The target is a DUF2470 domain-containing protein from Streptomyces, and the sequence used may represent one domain of it. The binding site centres on a set of strands, flanked by loops and a helix.

Target sequence: MCGGPAHAGPPPRTERRHVMPRPTLPSSHMDAEAAAWATVLVHRHLMHAIVRVPTGQWLVQHEPHGSVQLLEGPADVLDLAATIQRQLRTARPDSR

The binder is a 122-residue nanobody with the starting sequence: EVQLVESGGGLVQPGGSLTLSCAASGFTFSSYFMAWYRQAPGKKRELVAGISTGGGAAYMDSVKGRFTISRDNAKNSVYLQMNSLRAEDTAVYYCARLGSIERRRLGFTDSWGQGTLVTVSS

Computed backbone of the complex, before any changes:
């Protein structure tokens, strides 16, 4: 009975299908998505700490006394999350 | 009240070195990521380096290998050692407190110091 969605799509606020313009400036939506993923990564113990700085970069620390990785923007956080998910699939030979 | 006081700025020749200090008070210093920013005349403020609660450091590419951020939690202080200084490093440097990971908050600068001027000129 546990059919969790693999990825959340955009919310269907309207009843019409339409071509959405590619957002070039609304980083607040991507920042919110990156923050949601950062929360998941920290709570799942896949990262020790993730901090967004106000100039748009992210500081990521994989282990409690490890180095800090600097990511230039929220898209990099999303890429990191995707990379970790791929690594989990290859590191787990049978996920049941 | 949160206070951040930068010191150590000055005039230095290209290739020289300088150490900036930031004394923090009014909060549990060891629980916060800290950062250095800089702002050159007519330019946007930019991140220079950040440091975790335990001392892990990250740097923007423009300063990597030349600058070292460090902290002393017993002295409530963060430092920026600047070596091999260049004219483009001329800026007002700001110490900043970032968010606390313990509260599951995304970090953003909520406190700034007054800044300390670094001028690199021959």
């Amino acid at each position: 009975m546990c059919g969790g969605p693999a990825h959340a799509g955009p919310p269907p606020r309207t009843e019409r299908r339409h071509v959405m313009p590619r957002p070039t400036l609304p980083s607040s939506h991507m920042d919110a998505e990156a923050a949601a993923w950062a929360t998941v990564l920290v709570h799942r113990h896949l990262m020790h700490a993730i901090v967004r700085v106000p100039t748009g970069q992210w500081l990521v620390q994989h282990e409690p006394h490890g180095s800090v990785q600097l990511l230039e923007g929220p898209a990099d956080v999303l890429d990191l999350a995707a990379t970790i998910q791929r690594q989990l699939r290859t590191a787990r030979p049978d996920s049941r | 009240e949160v206070q951040l006081v930068e010191s150590g700025g000055g005039l230095v020749q290209p290739g020289g070195s300088l150490t900036l200090s930031c004394a923090a008070s009014g909060f549990t210093f060891s629980s916060y990521f800290m950062a250095w920013y800089r702002q050159a005349p007519g330019k946007k403020r930019e991140l220079v380096a950040g440091i975790s609660t335990g001392g892990g450091a990250a740097y923007m590419d423009s300063v990597k290998g030349r600058f070292t951020i460090s902290r002393d939690n017993a002295k409530n202080s963060v430092y920026l050692q600047m070596n091999s200084l260049r004219a483009e490093d001329t800026a007002v440097y700001y110490c900043a407190r970032l968010g606390s990971i313990e509260r599951r908050r995304l970090g953003f600068t909520d406190s700034w110091g007054q800044g300390t001027l670094v001028t690199v000129s021959s």

All structures and outcomes here are computed, and none is measured.

In the starting model, binder Phe33 in CDR1 rests on target Ala49, Val51 and Leu59. In CDR2, Ala58 covers target Val68 and Leu70. In CDR3, Leu98 meets target Val51 and Val53, Leu106 meets Ala35, and Thr109 meets Pro54. The framework also takes part, with Tyr37 against target Pro54 and Thr55, Leu47 against Gln57, and Met60 against Gln57 and Leu70. Each round modifies the current lead, initially this design, and only substitutions that improve on it are carried forward.

In round 1, the predicted consequence of Ser52Thr is greatly weakened binding. Binder Ser52, in CDR2, only grazes target Gln61 and Val68, and with threonine the complex cannot be placed reliably. The added methyl group may not fit, but no dependable contacts are available to confirm this.

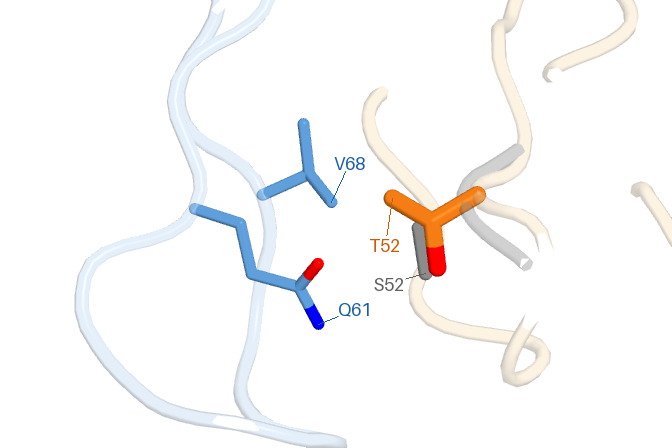
Ser52Thr beside target Gln61 and Val68, with the old side chain in gray, the new one in orange and target residues in blue. In every panel, a dashed line is a polar contact in that particular model; a bond that most other predictions lack is treated as absent in the text.

Introduced in round 2, Ala57Met + Thr109Met is a predicted setback for binding. At CDR2 position 57, methionine brushes target Val68 just as alanine does. Met109 gives up the threonine's contact with target Pro54, although binder Trp112 now reaches that proline and Ile101 reaches target Val42. The effects of the two substitutions cannot be separated.

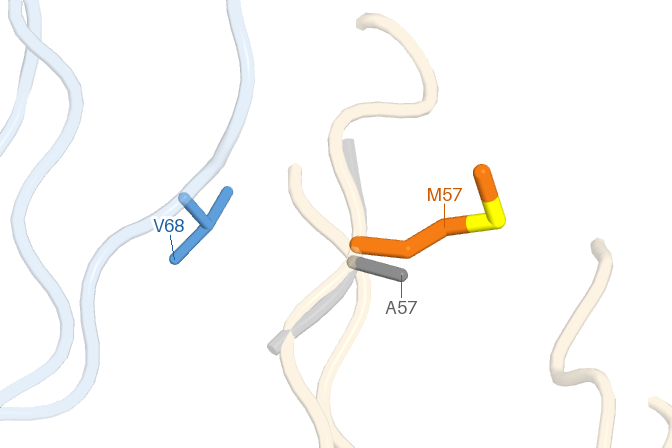
Ala57Met beside target Val68.

Following Leu106Ile in round 3, modelled binding is essentially unaltered. The CDR3 leucine lies against target Ala35, whereas isoleucine only skims Ala35 and Arg52. This particular contact with the helix therefore appears to contribute little.

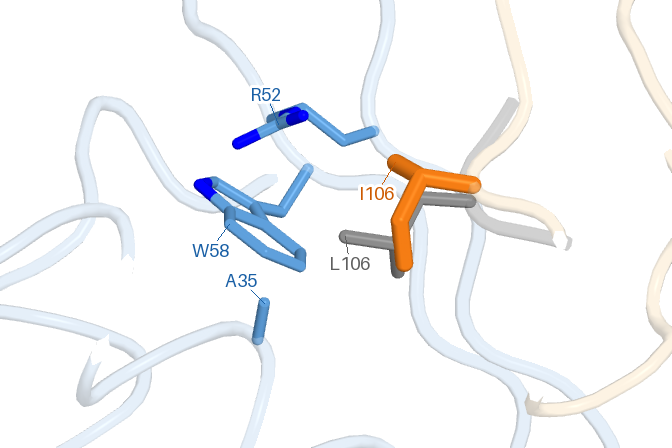
Leu106Ile with target Ala35, Arg52 and Trp58.

With Arg104Ala in place in round 4, the nanobody is expected to bind much as before. The pose moves, but neither residue at this CDR3 position holds a lasting contact with the target, suggesting that the long, positive side chain is dispensable.

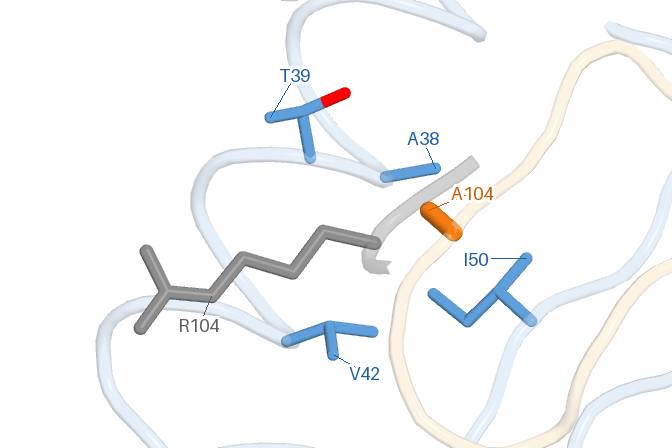
Arg104Ala with target Ala38, Thr39, Val42 and Ile50, the old binder overlaid on the new pose.

Round 5 considers Leu98Phe, which lowers predicted affinity relative to the current lead. The ring keeps the leucine's contacts with target Val51 and Val53 and adds Leu59. The wider contact does not explain the loss, though a flat, rigid ring may fit this aliphatic surface less well.

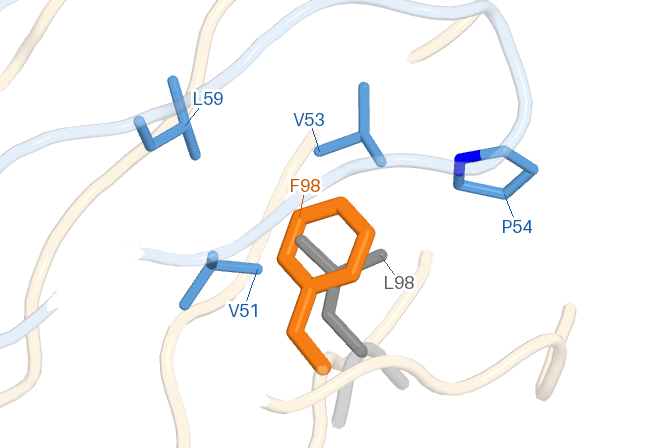
Leu98Phe with target Val51, Val53, Pro54 and Leu59.

For Ala57Tyr in round 6, the computed reading is a probable loss in affinity. Despite its size, tyrosine makes only the same marginal contact with target Val68 as alanine. As with methionine earlier, extra bulk here seems to find no useful surface to bury.

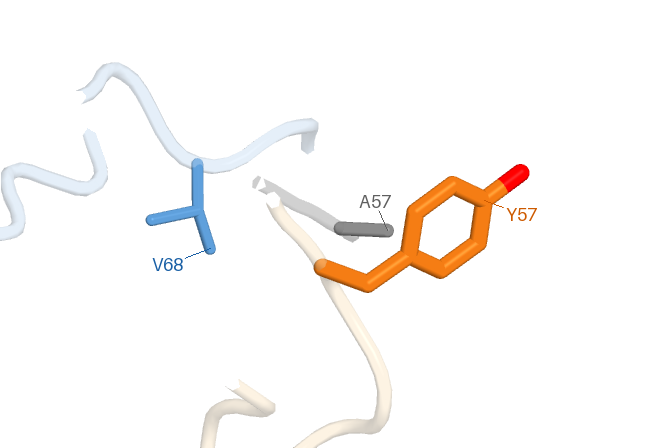
Ala57Tyr beside target Val68.

In round 7, the predicted consequence of Gly56Phe is strengthened binding. The CDR2 glycine scarcely reaches target Gly66 and Val68, while phenylalanine lies across His65, Gly66 and Ser67. A loop containing glycine leaves its backbone accessible, plausibly giving the ring a surface to rest on. This variant becomes the current lead.

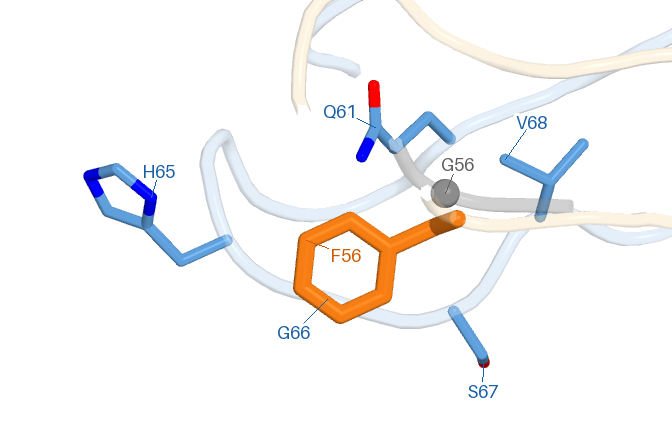
Gly56Phe with target Gln61, His65, Gly66, Ser67 and Val68.

Introduced in round 8, Ser52Thr + Ala57Met is a severe setback for predicted binding. The light contacts of binder Ser52 with target Gln61 and Val68, and of Ala57 with Val68, give way to a complex with no reliable arrangement. Ser52Thr did the same alone, making it the likelier cause.

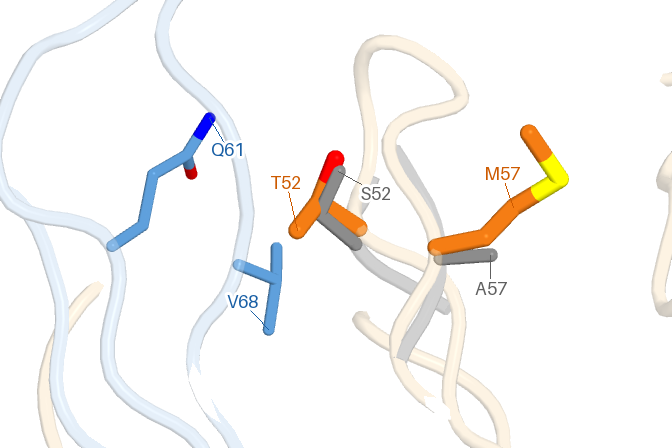
Ser52Thr + Ala57Met with target Gln61 and Val68.

Following Gly99Ala in round 9, computed binding is about the same. The CDR3 glycine has no stable target contact, and alanine only just reaches target Val51. That touch brings no evident benefit, and the current lead keeps glycine.

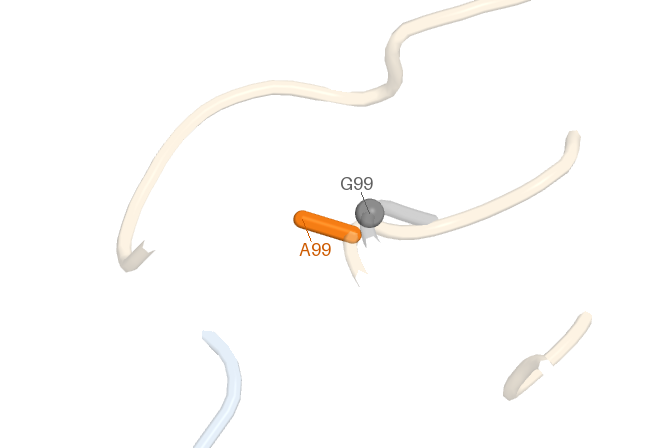
Gly99Ala, with no target residue near enough to draw.

Once Arg105Ser is made in round 10, the nanobody is predicted to bind about as tightly as before. Its pose changes, but neither arginine nor serine at this CDR3 position engages the target consistently, so no contact is lost with the charge.

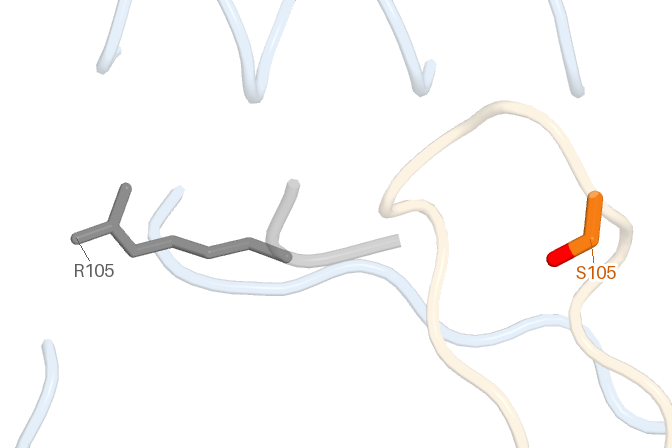
Arg105Ser, the old binder overlaid on the new pose, with no target residue in range.

Round 11 considers Ala58Met, which sharply lowers modelled affinity. Alanine sits on target Val68 in the current lead, and methionine extends to Leu59 and Leu70 as well. However, the binder shifts, and its Leu47 and Met60 both leave target Gln57. The longer side chain may act as a wedge that lifts the framework away.

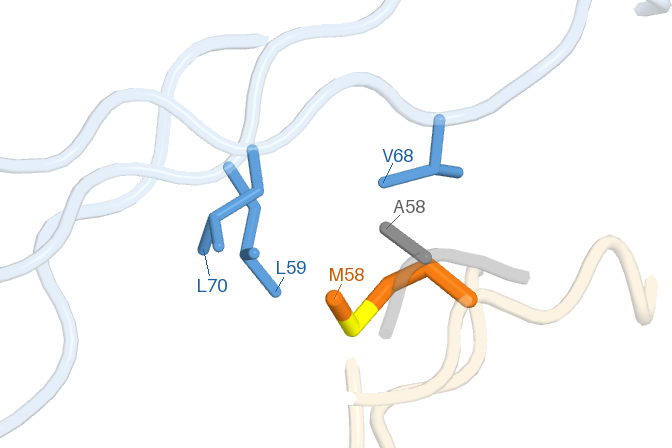
Ala58Met with target Leu59, Val68 and Leu70.

For Tyr59His + Leu106His in round 12, the prediction is probably no real difference. At CDR2 position 59, histidine grazes target Leu70 as tyrosine does. Binder Leu106, which by now rests on target Ile50, loses that contact as histidine, again suggesting that position 106 bears little load.

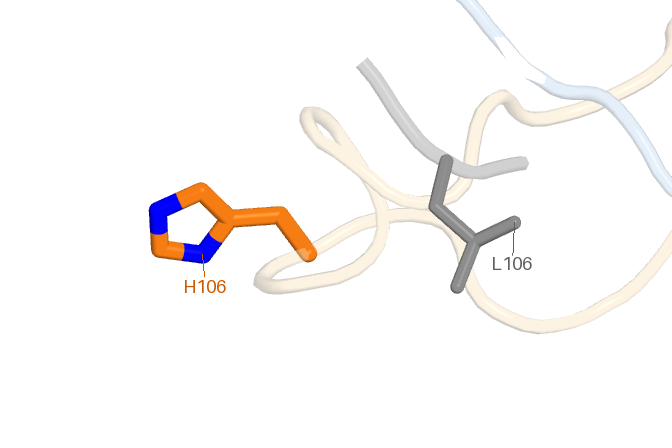
Leu106His, the old binder overlaid on the new pose, with no target residue in range.

In round 13, the expected consequence of Arg105Leu is preserved binding. Unlike the arginine, leucine settles against target Thr39, and in the altered pose binder Arg104 meets target Val42. These added helix contacts yield no net gain, for reasons the contacts leave unclear.

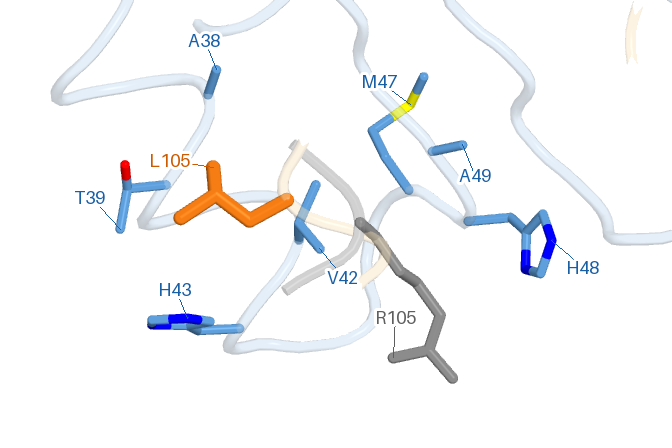
Arg105Leu with nearby target residues, including Ala38, Thr39, Val42 and His43.

Introduced in round 14, Phe56Ser is a neutral change for predicted binding. The pose adjusts, and ring packing on target His65, Gly66 and Ser67 is exchanged for a hydrogen bond to the Gly66 backbone. Engaging this loop thus seems to matter more than aromatic character. The current lead retains Phe56.

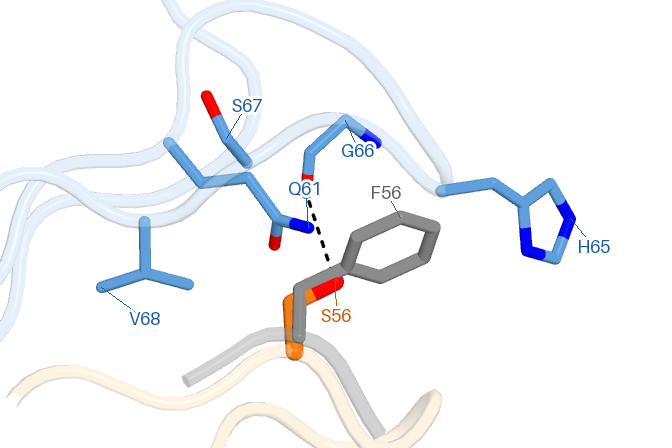
Phe56Ser with target Gln61, His65, Gly66, Ser67 and Val68.

Following Ser100Glu + Glu102Arg in round 15, modelled binding is enhanced. Neither original CDR3 residue holds a persistent contact, but in the shifted pose Glu100 lies on target Val51 and Arg102 on target Val42. Because both partners are valines, the gain may come from the hydrocarbon stems of these long side chains. Neither substitution can be credited alone, and both enter the current lead.

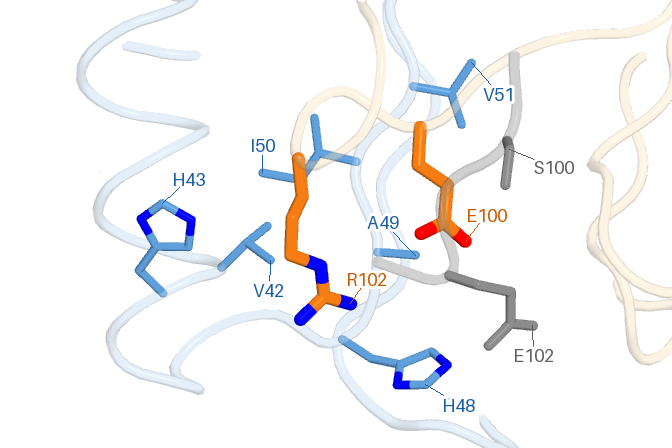
Ser100Glu + Glu102Arg with target residues including Val42, His48 and Val51, the old binder overlaid on the new pose.

With Ala58Lys + Tyr59Phe in place in round 16, the nanobody is predicted to bind far more loosely. Lysine adds target Leu59 to the alanine's contacts with Val68 and Leu70, while binder Phe59 loses the tyrosine's slight touch on Leu70. Elsewhere, binder Tyr37 and Phe108 gain target Pro54, and Leu106 gains target Arg52. Against this, binder Phe56 leaves target Ser67, and Leu47 and Met60 leave target Gln57. The resemblance to Ala58Met suggests crowding at position 58, though Tyr59Phe may contribute.

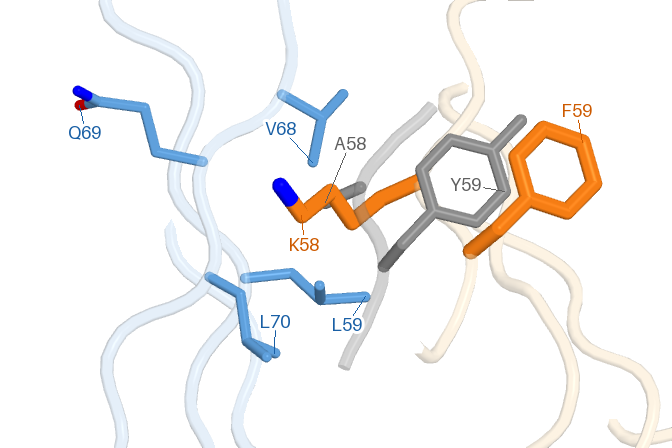
Ala58Lys + Tyr59Phe with target Leu59, Val68, Gln69 and Leu70.

Round 17 considers Tyr59Phe + Leu98Ile, which greatly lowers computed affinity. Binder position 59 still skims target Leu70, but position 98 moves from target Val51 to Val53. As the binder repositions, its Ile101 and Leu106 pick up target Ala49 and Trp58, respectively, while Leu47 loses target Gln57 and Met60 loses both Gln57 and Leu70. Either substitution could underlie this loss of framework contact.

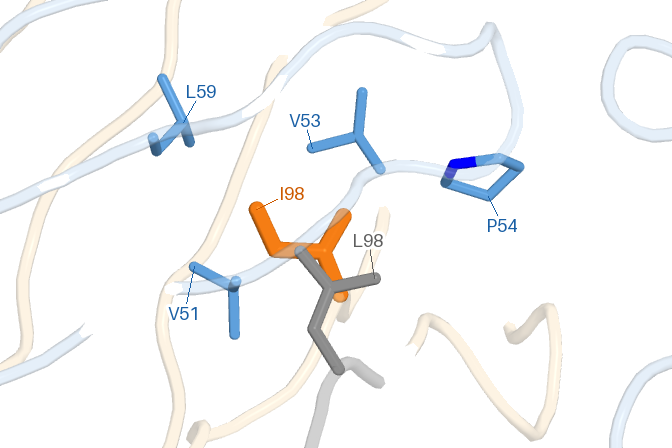
Leu98Ile with target Val51, Val53, Pro54 and Leu59.

For Gly99Ala in round 18, the computed reading is a probable gain in affinity. Glycine now brushes target Val51 and Arg52, and alanine brushes only Val51, but binder Arg105 gains a contact with target Thr39. The same substitution was neutral in round 9, so restricting backbone flexibility may help only in the loop carrying Glu100 and Arg102. Ala99 joins the current lead.

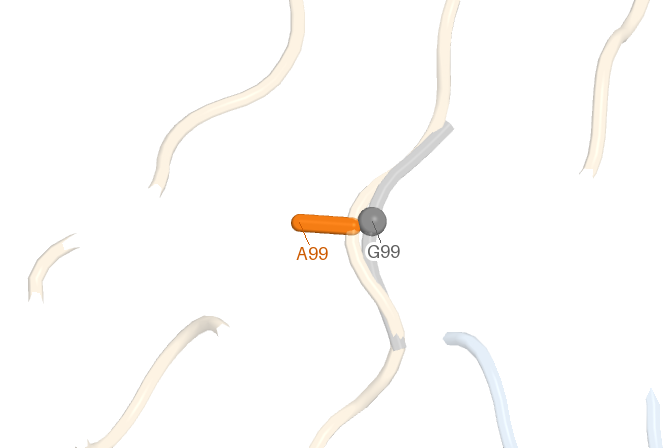
Gly99Ala, with no target residue near enough to draw.

In round 19, the predicted consequence of Phe56Gly + Glu100Ser is much weaker binding. Packing on target His65, Gly66 and Ser67 dwindles to faint contact with Gly66 and Val68, and Ser100 merely grazes target Ile50 and Val51 where glutamate rested on Val51. Binder Ile101 trades target Ala35 for Thr39, Arg102 gains target His48, and Arg105 loses target Thr39. Both reversions remove packing, but their shares of the loss are unresolved.

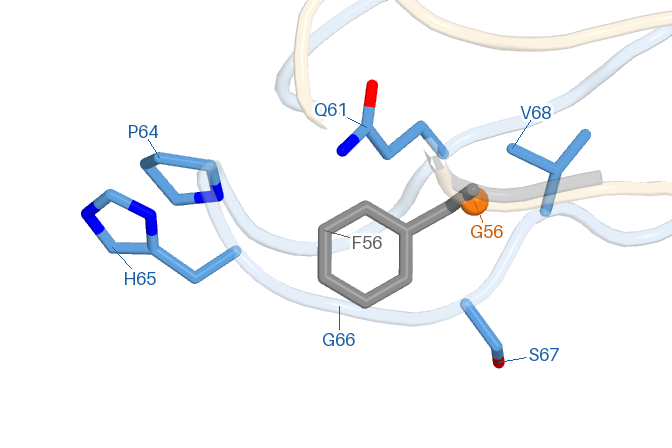
Phe56Gly with target residues including His65, Gly66, Ser67 and Val68.

The best design is that of round 18, carrying Gly56Phe + Gly99Ala + Ser100Glu + Glu102Arg. It is predicted to bind far better than the starting nanobody, and its interface is modelled with confidence.

Final sequence: EVQLVESGGGLVQPGGSLTLSCAASGFTFSSYFMAWYRQAPGKKRELVAGISTGGFAAYMDSVKGRFTISRDNAKNSVYLQMNSLRAEDTAVYYCARLAEIRRRRLGFTDSWGQGTLVTVSS

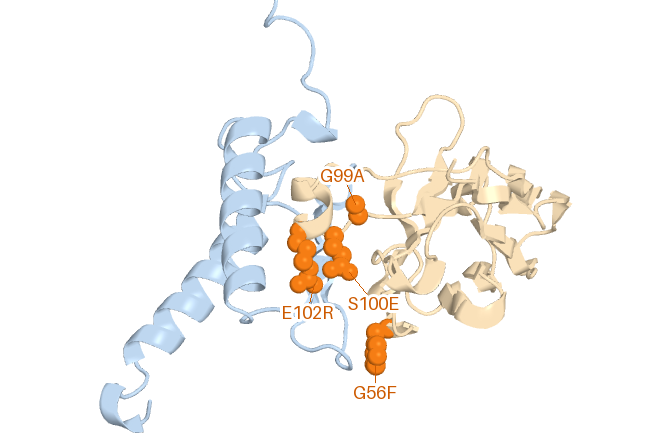
The final complex, with the target in pale blue, the binder in pale orange and side chains that differ from the start as orange spheres.

For this target, the predictions favor a closely fitted hydrophobic centre. Binder Phe33 and Leu98 cover the strand surface around target Val51, and leucine is preferred to phenylalanine at 98. A small Ala58 sits on target Val68 and Leu70, apparently letting framework Leu47 and Met60 reach target Gln57; every variant that loses those Gln57 contacts fares far worse. Binder Tyr37, Asp110 and Trp112 line target Val53 to Thr55, although they, like Phe33, are never varied.

Around that centre, the predictions favor a side chain at binder position 56 that engages the target's Gly66 loop, by packing or by a hydrogen bond. In CDR3 they favor Ala99 together with the long Glu100 and Arg102. In that arrangement, binder Ile101 lies on target Ala35, Ala38 and Val42 and forms a backbone-to-backbone hydrogen bond with target Ile50, while Arg102 rests on Val42 and hydrogen-bonds to the backbone of target His48. Binder positions 104 to 106 tolerate the substitutions tried, although Arg104 ends up near the like charge of target Arg52.

The changes predicted to be worth avoiding in the binder are threonine at 52, bulky residues at 57 or 58, and the pairing of Phe59 with Ile98. Extra local contact appears to be a poor trade whenever it displaces the framework from the target's strands.